Target, the coenzyme Q-binding protein COQ10 START domain-containing protein from a Verrucomicrobiales bacterium: MIHFEKTSVLSVCARKLYDWHLQPGALEALTPPSEPVRVLNESFVLEEHAELTLELSLGPFKLHWIAHHQNIVPERRFDDIQRKGPFKHWHHQHLFEPLSEETTRMRDVIACSLPGGAVADRLLGWAVRKKLRRLFDYRHKQLYDRFGHAKPAFVTNG

Starting design, an 88-residue minibinder: DDDEREMLEEIAAFFIAFLQAHGNPEVTRLARRYRARLRNGTGGDPEEFFEAFIEFMLEVREAMKKSGDFEDEDFEGVFYLFAWLLHD

The two are predicted to dock like this:
Amino acid sequence: MIHFEKTSVLSVCARKLYDWHLQPGALEALTPPSEPVRVLNESFVLEEHAELTLELSLGPFKLHWIAHHQNIVPERRFDDIQRKGPFKHWHHQHLFEPLSEETTRMRDVIACSLPGGAVADRLLGWAVRKKLRRLFDYRHKQLYDRFGHAKPAFVTNG
Amino acid sequence: DDDEREMLEEIAAFFIAFLQAHGNPEVTRLARRYRARLRNGTGGDPEEFFEAFIEFMLEVREAMKKSGDFEDEDFEGVFYLFAWLLHD
């Protein structure tokens, strides 16, 4: 099993950050323009067991990905599991942890495995993590650009 | 970008080994031609390497479709995994 996490602290409350993720266009905004994603659903509402159908453009290749949603806790969490895609298993947790009324710790937590099982995971896990790092560094940069960084609070008289 | 080129070469080597293990003669021929192209021509530029690899993957897909082997669930999944890993 390959594990990956990206964590950021944002100057936005958990409700607004969570609700923004649910809006049409959010996924496209969080995806690098070099790897365009297209949502194929005519409409999508996040609810338990809802499936989002995606087309990823990888140069001349089109990859279809179906994400099954579960473990939804409004304003706090939603998960997606690969129903169809290039992995053997894929589980992505989106965690929205309020730190204050105006700050949220956003965590993207991924566990996945490759075709070929534990051997493939050991041989290629470094490449998978490097690719995920690039994708999620972009994603979290977009979140920072939109909502701003939150820094550890210092008590000041100013 | 020596680290990026080195990463691409390692990923490509795993994919080529997978293709050779599959045993399709035309794919094996394409893999040998691609290795020869790498030795003779990509010059260390990651973009040039990436473009050559994409051309190679297109040729492999077409050869596997002609033989009827591309719809093999194990092959198709692995093929698109490598497309995903290598896409910039």
């Amino acid at each position: 099993m390959i594990h990956f996490e990206k964590t950021s602290v944002l100057s936005v409350c958990a409700r607004k950050l969570y609700d923004w993720h649910l809006q049409p266009g959010a996924l496209e905004a969080l995806t690098p323009p070099s790897e365009p994603v297209r949502v194929l659903n005519e409409s999508f509402v996040l609810e338990e067991h809802a499936e989002l159908t995606l087309e990823l453009s990888l140069g001349p290749f089109k990859l279809h990905w179906i994400a099954h949603h579960q473990n939804i806790v409004p304003e706090r969490r939603f998960d997606d599991i690969q129903r169809k895609g290039p992995f053997k298993h894929w589980h992505h947790q989106h965690l929205f942890e309020p730190l204050s009324e105006e700050t949220t710790r956003m965590r993207d937590v991924i566990a996945c495995s490759l075709p070929g099982g534990a051997v493939a995971d050991r041989l290629l896990g470094w490449a998978v993590r490097k690719k995920l790092r690039r994708l999620f560094d972009y994603r979290h940069k977009q979140l920072y650009d939109r909502f701003g960084h939150a820094k550890p609070a210092f008590v000041t008289n100013g | 970008d020596d680290d990026e080129r080195e990463m691409l070469e390692e990923i490509a080597a795993f994919f080529i080994a997978f293709l050779q293990a599959h045993g399709n003669p035309e794919v094996t021929r394409l893999a040998r031609r691609y290795r020869a192209r790498l030795r003779n021509g990509t010059g260390g530029d990651p973009e040039e390497f990436f473009e050559a690899f994409i051309e190679f993957m297109l040729e492999v897909r077409e050869a596997m479709k002609k033989s009827g082997d591309f719809e093999d669930e194990d092959f198709e999944g692995v093929f698109y995994l490598f497309a995903w890993l290598l896409h910039d």

The target site is largely hydrophobic. It includes a strand and loop stretch from Leu56 to Leu63, a helical stretch from Leu123 to Leu135, and loops carrying Glu35, Pro86, Phe87, Leu114 and Pro115. The binder meets it mainly with helices 1, 3 and 4. All structures and binding effects here are computed, not measured.

The first variant is F79H, in binder helix 4, where Phe79 rests against the target's Phe61. Judged against the starting design, it is predicted to weaken binding. No reliable bound arrangement emerges, so there are no new contacts to inspect, but the smaller, more polar histidine is probably a poorer partner for a phenyl ring.

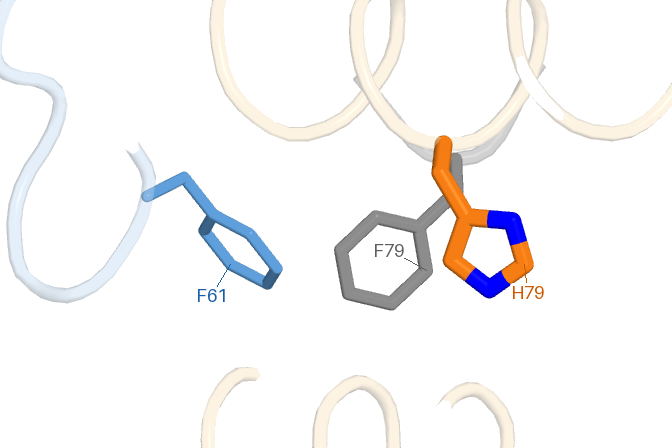
F79H beside target Phe61, with the old side chain in gray, the new one in orange and the target in blue. These views use one predicted model apiece and draw its polar contacts as dashes; the text follows the consensus of the predictions, so the two can differ.

L81I changes a helix 4 leucine that touches target Pro86, Phe87, Leu114 and Pro115. In this variant, the modelled interaction is preserved. Isoleucine meets the same residues, suggesting that this patch accepts either branching pattern. Ties are not carried forward, so the starting design remains the best design so far.

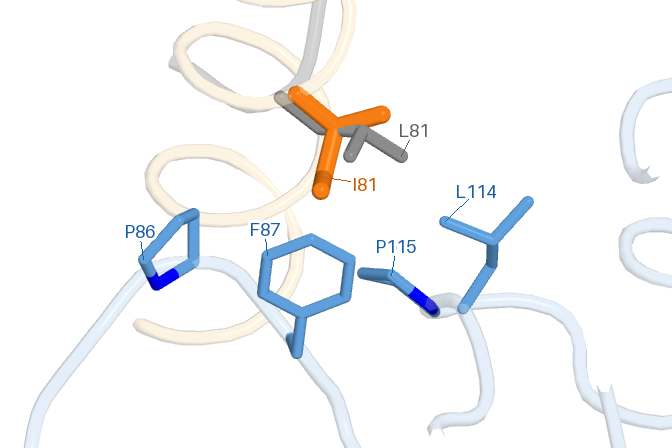
L81I among target Pro86, Phe87, Leu114 and Pro115.

F79K returns to the binder phenylalanine that lies against target Phe61. This variant is expected to bind less tightly than the starting design. Again the binder cannot be placed with confidence. Histidine and lysine both replace a nonpolar ring with something more polar, which may be their shared problem.

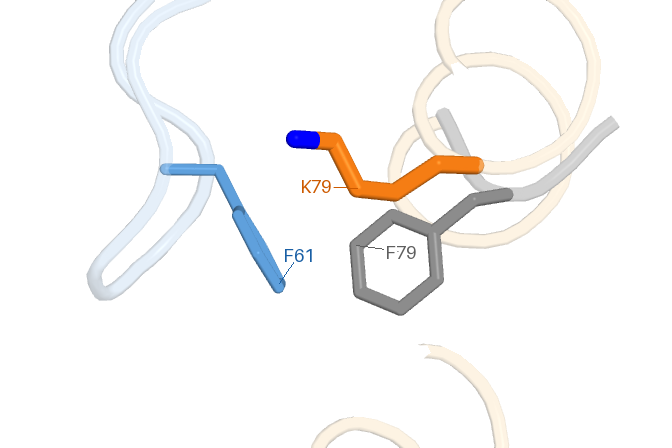
F79K beside target Phe61.

T42A alters a binder loop threonine with no lasting target contact. Its predicted binding roughly matches that of the starting design. Alanine makes no steady contact either, and although binder Ile11 loses touch with target Trp126, that seems to cost little.

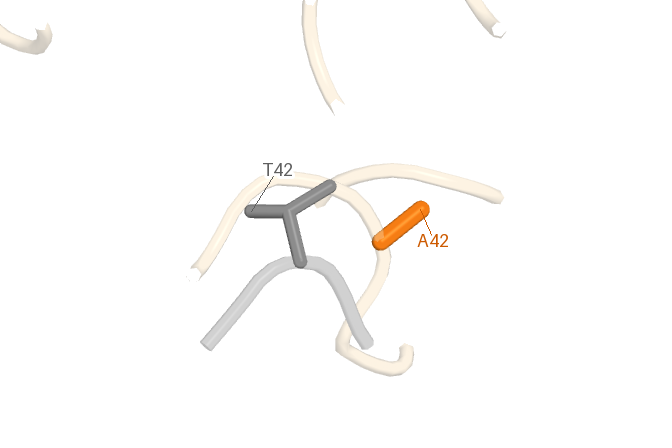
T42A, with no target residue near enough to draw.

I11E puts a charge in helix 1, where Ile11 leans on target Trp126 and Ala127. In the modelled complex, the variant binds about as favorably as the starting design. Glutamate keeps both contacts, perhaps using its methylene groups while the carboxylate stays in water.

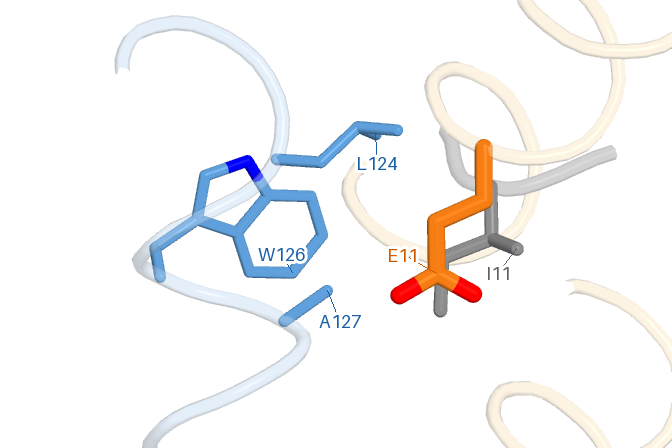
I11E near target Leu124, Trp126 and Ala127.

I11A cuts that same isoleucine back to a methyl group. Against the starting design, the prediction comes out about even. Alanine gives up the contacts with target Trp126 and Ala127 and only grazes Leu124. Taken with I11E, this suggests that binder position 11 contributes little despite sitting at the interface.

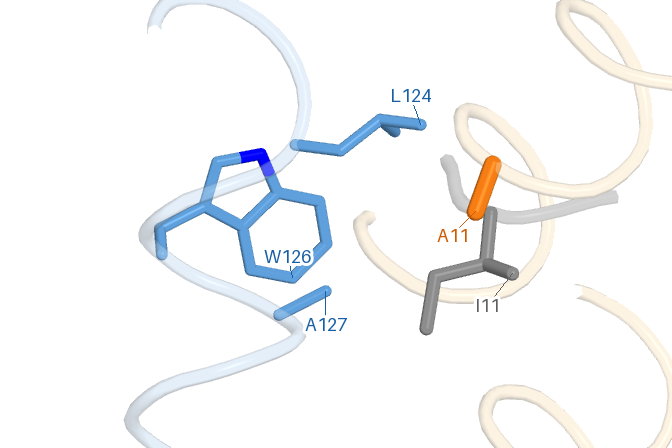
I11A near target Leu124, Trp126 and Ala127.

L58M is in helix 3, where Leu58 sits against target Pro60 and Phe61. Compared with the starting design, it brings no real change in predicted binding. Methionine covers the same residues, as seems reasonable for a flexible hydrophobic side chain of similar size.

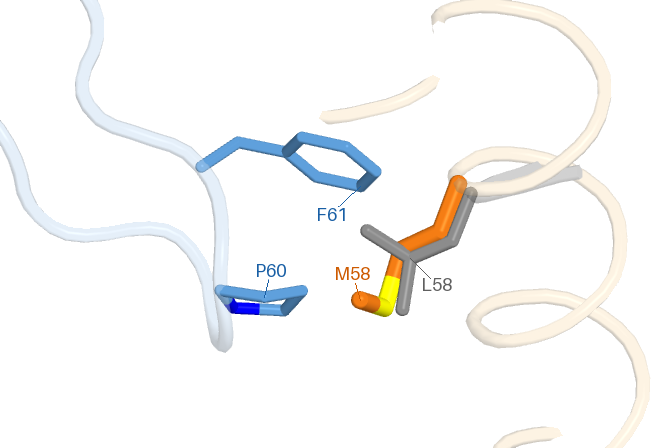
L58M beside target Pro60 and Phe61.

E10Q removes the charge from a helix 1 glutamate lying against target Trp126. The computed interaction holds at about the same level. Glutamine keeps that contact and adds a hydrogen bond to the tryptophan. Meanwhile, binder Met7 trades target Lys130 for Ala127, and binder Ile11 loses target Trp126, so gains and losses may cancel.

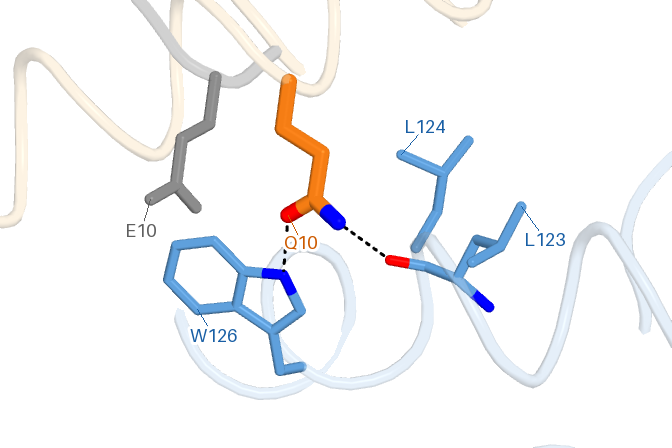
E10Q near target Leu123, Leu124 and Trp126.

K65E reverses a charge in helix 3, at a lysine that does not steadily engage the target. The variant is expected to bind about as well as the starting design. Glutamate finds no partner either. Binder Ile11 slips off target Trp126 and binder Tyr80 off target Phe61, apparently without penalty.

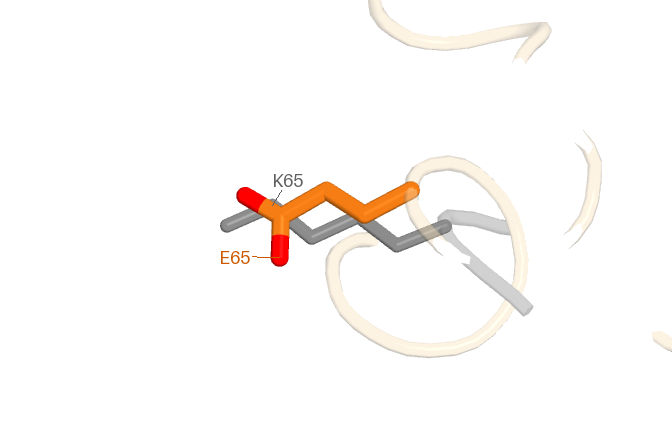
K65E, with no target residue within drawing range.

L85A shortens a helix 4 leucine that nestles against target Ala127 and Val128. In predicted binding, it falls behind the starting design. Alanine only brushes Ala127. Binder Trp84 also loses its contact with target Leu58 and its backbone hydrogen bond to Lys131, and binder Met7 leaves target Lys130. New contacts elsewhere, including a salt bridge from binder Glu73 to target Lys84, do not compensate. The leucine's bulk probably helps seat helix 4 against the target helix.

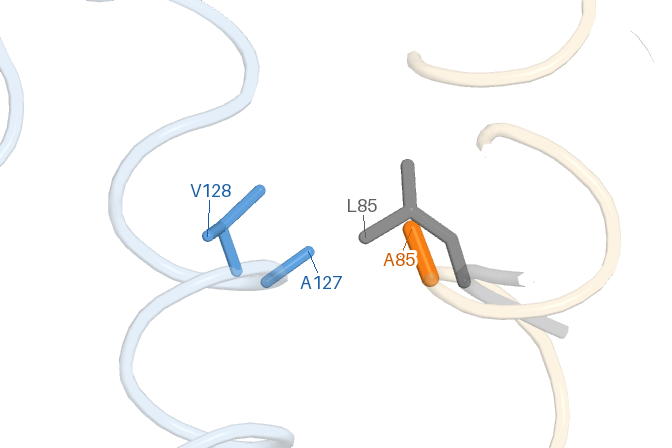
L85A facing target Ala127 and Val128.

D88V replaces the binder's C-terminal aspartate, which only skims target Ser34 and Glu35. In the modelled complex, this variant binds more favorably, and it becomes the best design so far. Valine touches the same residues just as lightly, along with target Arg134, so the contacts hardly explain the gain. Removing a negative charge near Glu35 may relieve some repulsion.

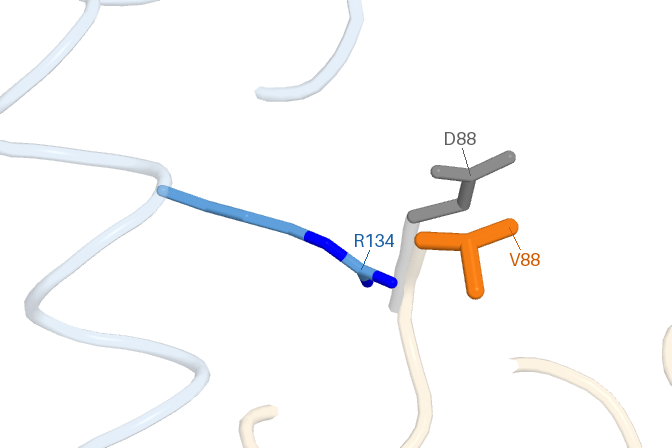
D88V near target Arg134.

With D88V in place, G77Q adds a side chain in helix 4, where glycine scarcely reaches target Pro86. Against the best design so far, predicted binding comes out better, and the mutation is kept. Glutamine hydrogen-bonds to the backbone of target Gly85 and Phe87 and lies against Pro86 and Pro115. Its amide likely supplies partners for the loop's exposed backbone groups, and replacing glycine may also steady the binder helix.

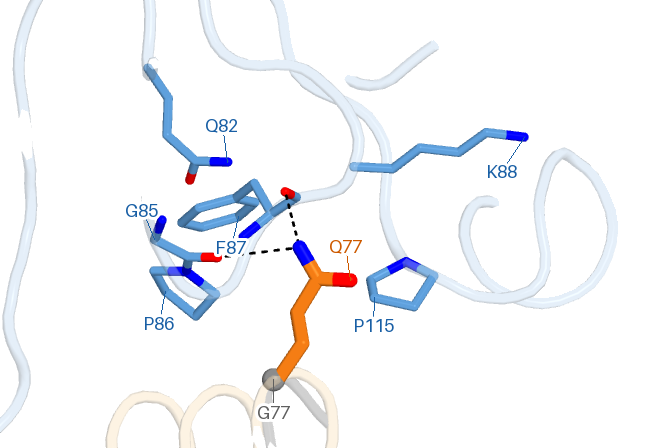
G77Q among target Gln82, Gly85, Pro86, Phe87, Lys88 and Pro115.

F50R and H87N are then added together. Binder Phe50, in helix 3, has no steady target contact. Binder His87, in the terminal loop, touches target Glu35 and Leu58, hydrogen-bonds to the Gly59 backbone, and uses its own backbone to bond with Lys131. Judged against the best design so far, the pair improves predicted binding, and both are carried forward.

Binder Arg50 still has no steady contact. Asn87 rests against target Glu35, hydrogen-bonds to it, and makes a backbone hydrogen bond to target Arg134, while binder Leu81 loses target Pro115. A small amide may suit this charged edge, but neither mutation appears alone, so the credit cannot be assigned.

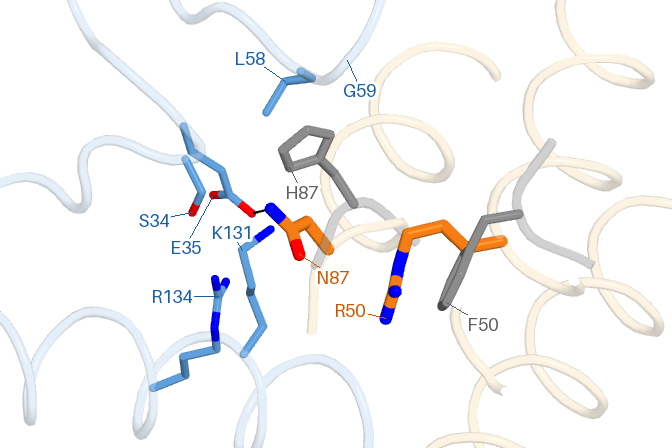
H87N, made with F50R, shown with target Ser34, Glu35, Leu58, Gly59, Lys131 and Arg134.

D3E and A52V change positions in helices 1 and 3, neither in regular contact with the target. In this variant, the predicted interaction stays level with the best design so far, so neither is kept. Binder Glu3 forms a salt bridge with target Lys130, while Val52 stays out of contact. Such a bridge may gain little because water already solvates both charges well.

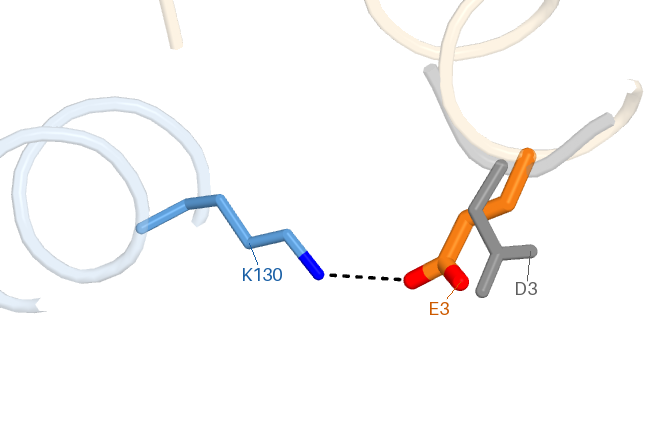
D3E beside target Lys130.

A83V enlarges a helix 4 alanine that now touches target Phe61. The variant is expected to bind about as well as the best design so far, and is not retained. Valine keeps Phe61 and reaches target Leu58, but binder Trp84 loses that same leucine, so the packing may simply be redistributed. A new hydrogen bond from binder Glu10 to target Trp126 brings no evident net gain.

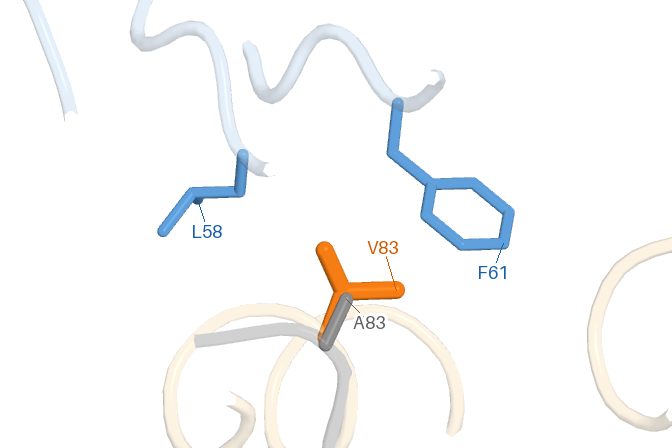
A83V beside target Leu58 and Phe61.

The best design overall carries F50R, G77Q, H87N and D88V. Its interface is modelled with confidence, and it is predicted to bind far better than the start.

Final design: DDDEREMLEEIAAFFIAFLQAHGNPEVTRLARRYRARLRNGTGGDPEEFREAFIEFMLEVREAMKKSGDFEDEDFEQVFYLFAWLLNV

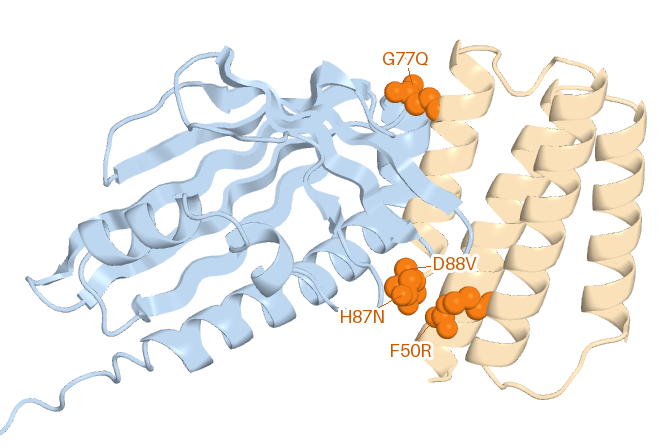
The final complex, with the target in pale blue, the binder in pale orange, and the F50R, G77Q, H87N and D88V side chains as orange spheres.

For this target, the predictions favor a hydrophobic face on binder helix 4, with Phe79 against target Phe61 and Leu85 against target Ala127 and Val128. Binder Trp84, never itself mutated, reaches from target Leu58 and Phe87 to the target helix. Around that core, they favor neutral side chains: glutamine at binder position 77 to bond with the target's loop backbone, valine over aspartate at 88, and asparagine at 87 facing target Glu35, the last supported only alongside Arg50. Binder positions 10, 11, 58, 81 and 83 tolerate the replacements tried, without gain. The changes to avoid are a polar or charged residue at 79, a shortened side chain at 85 and, probably, an acidic side chain next to target Glu35.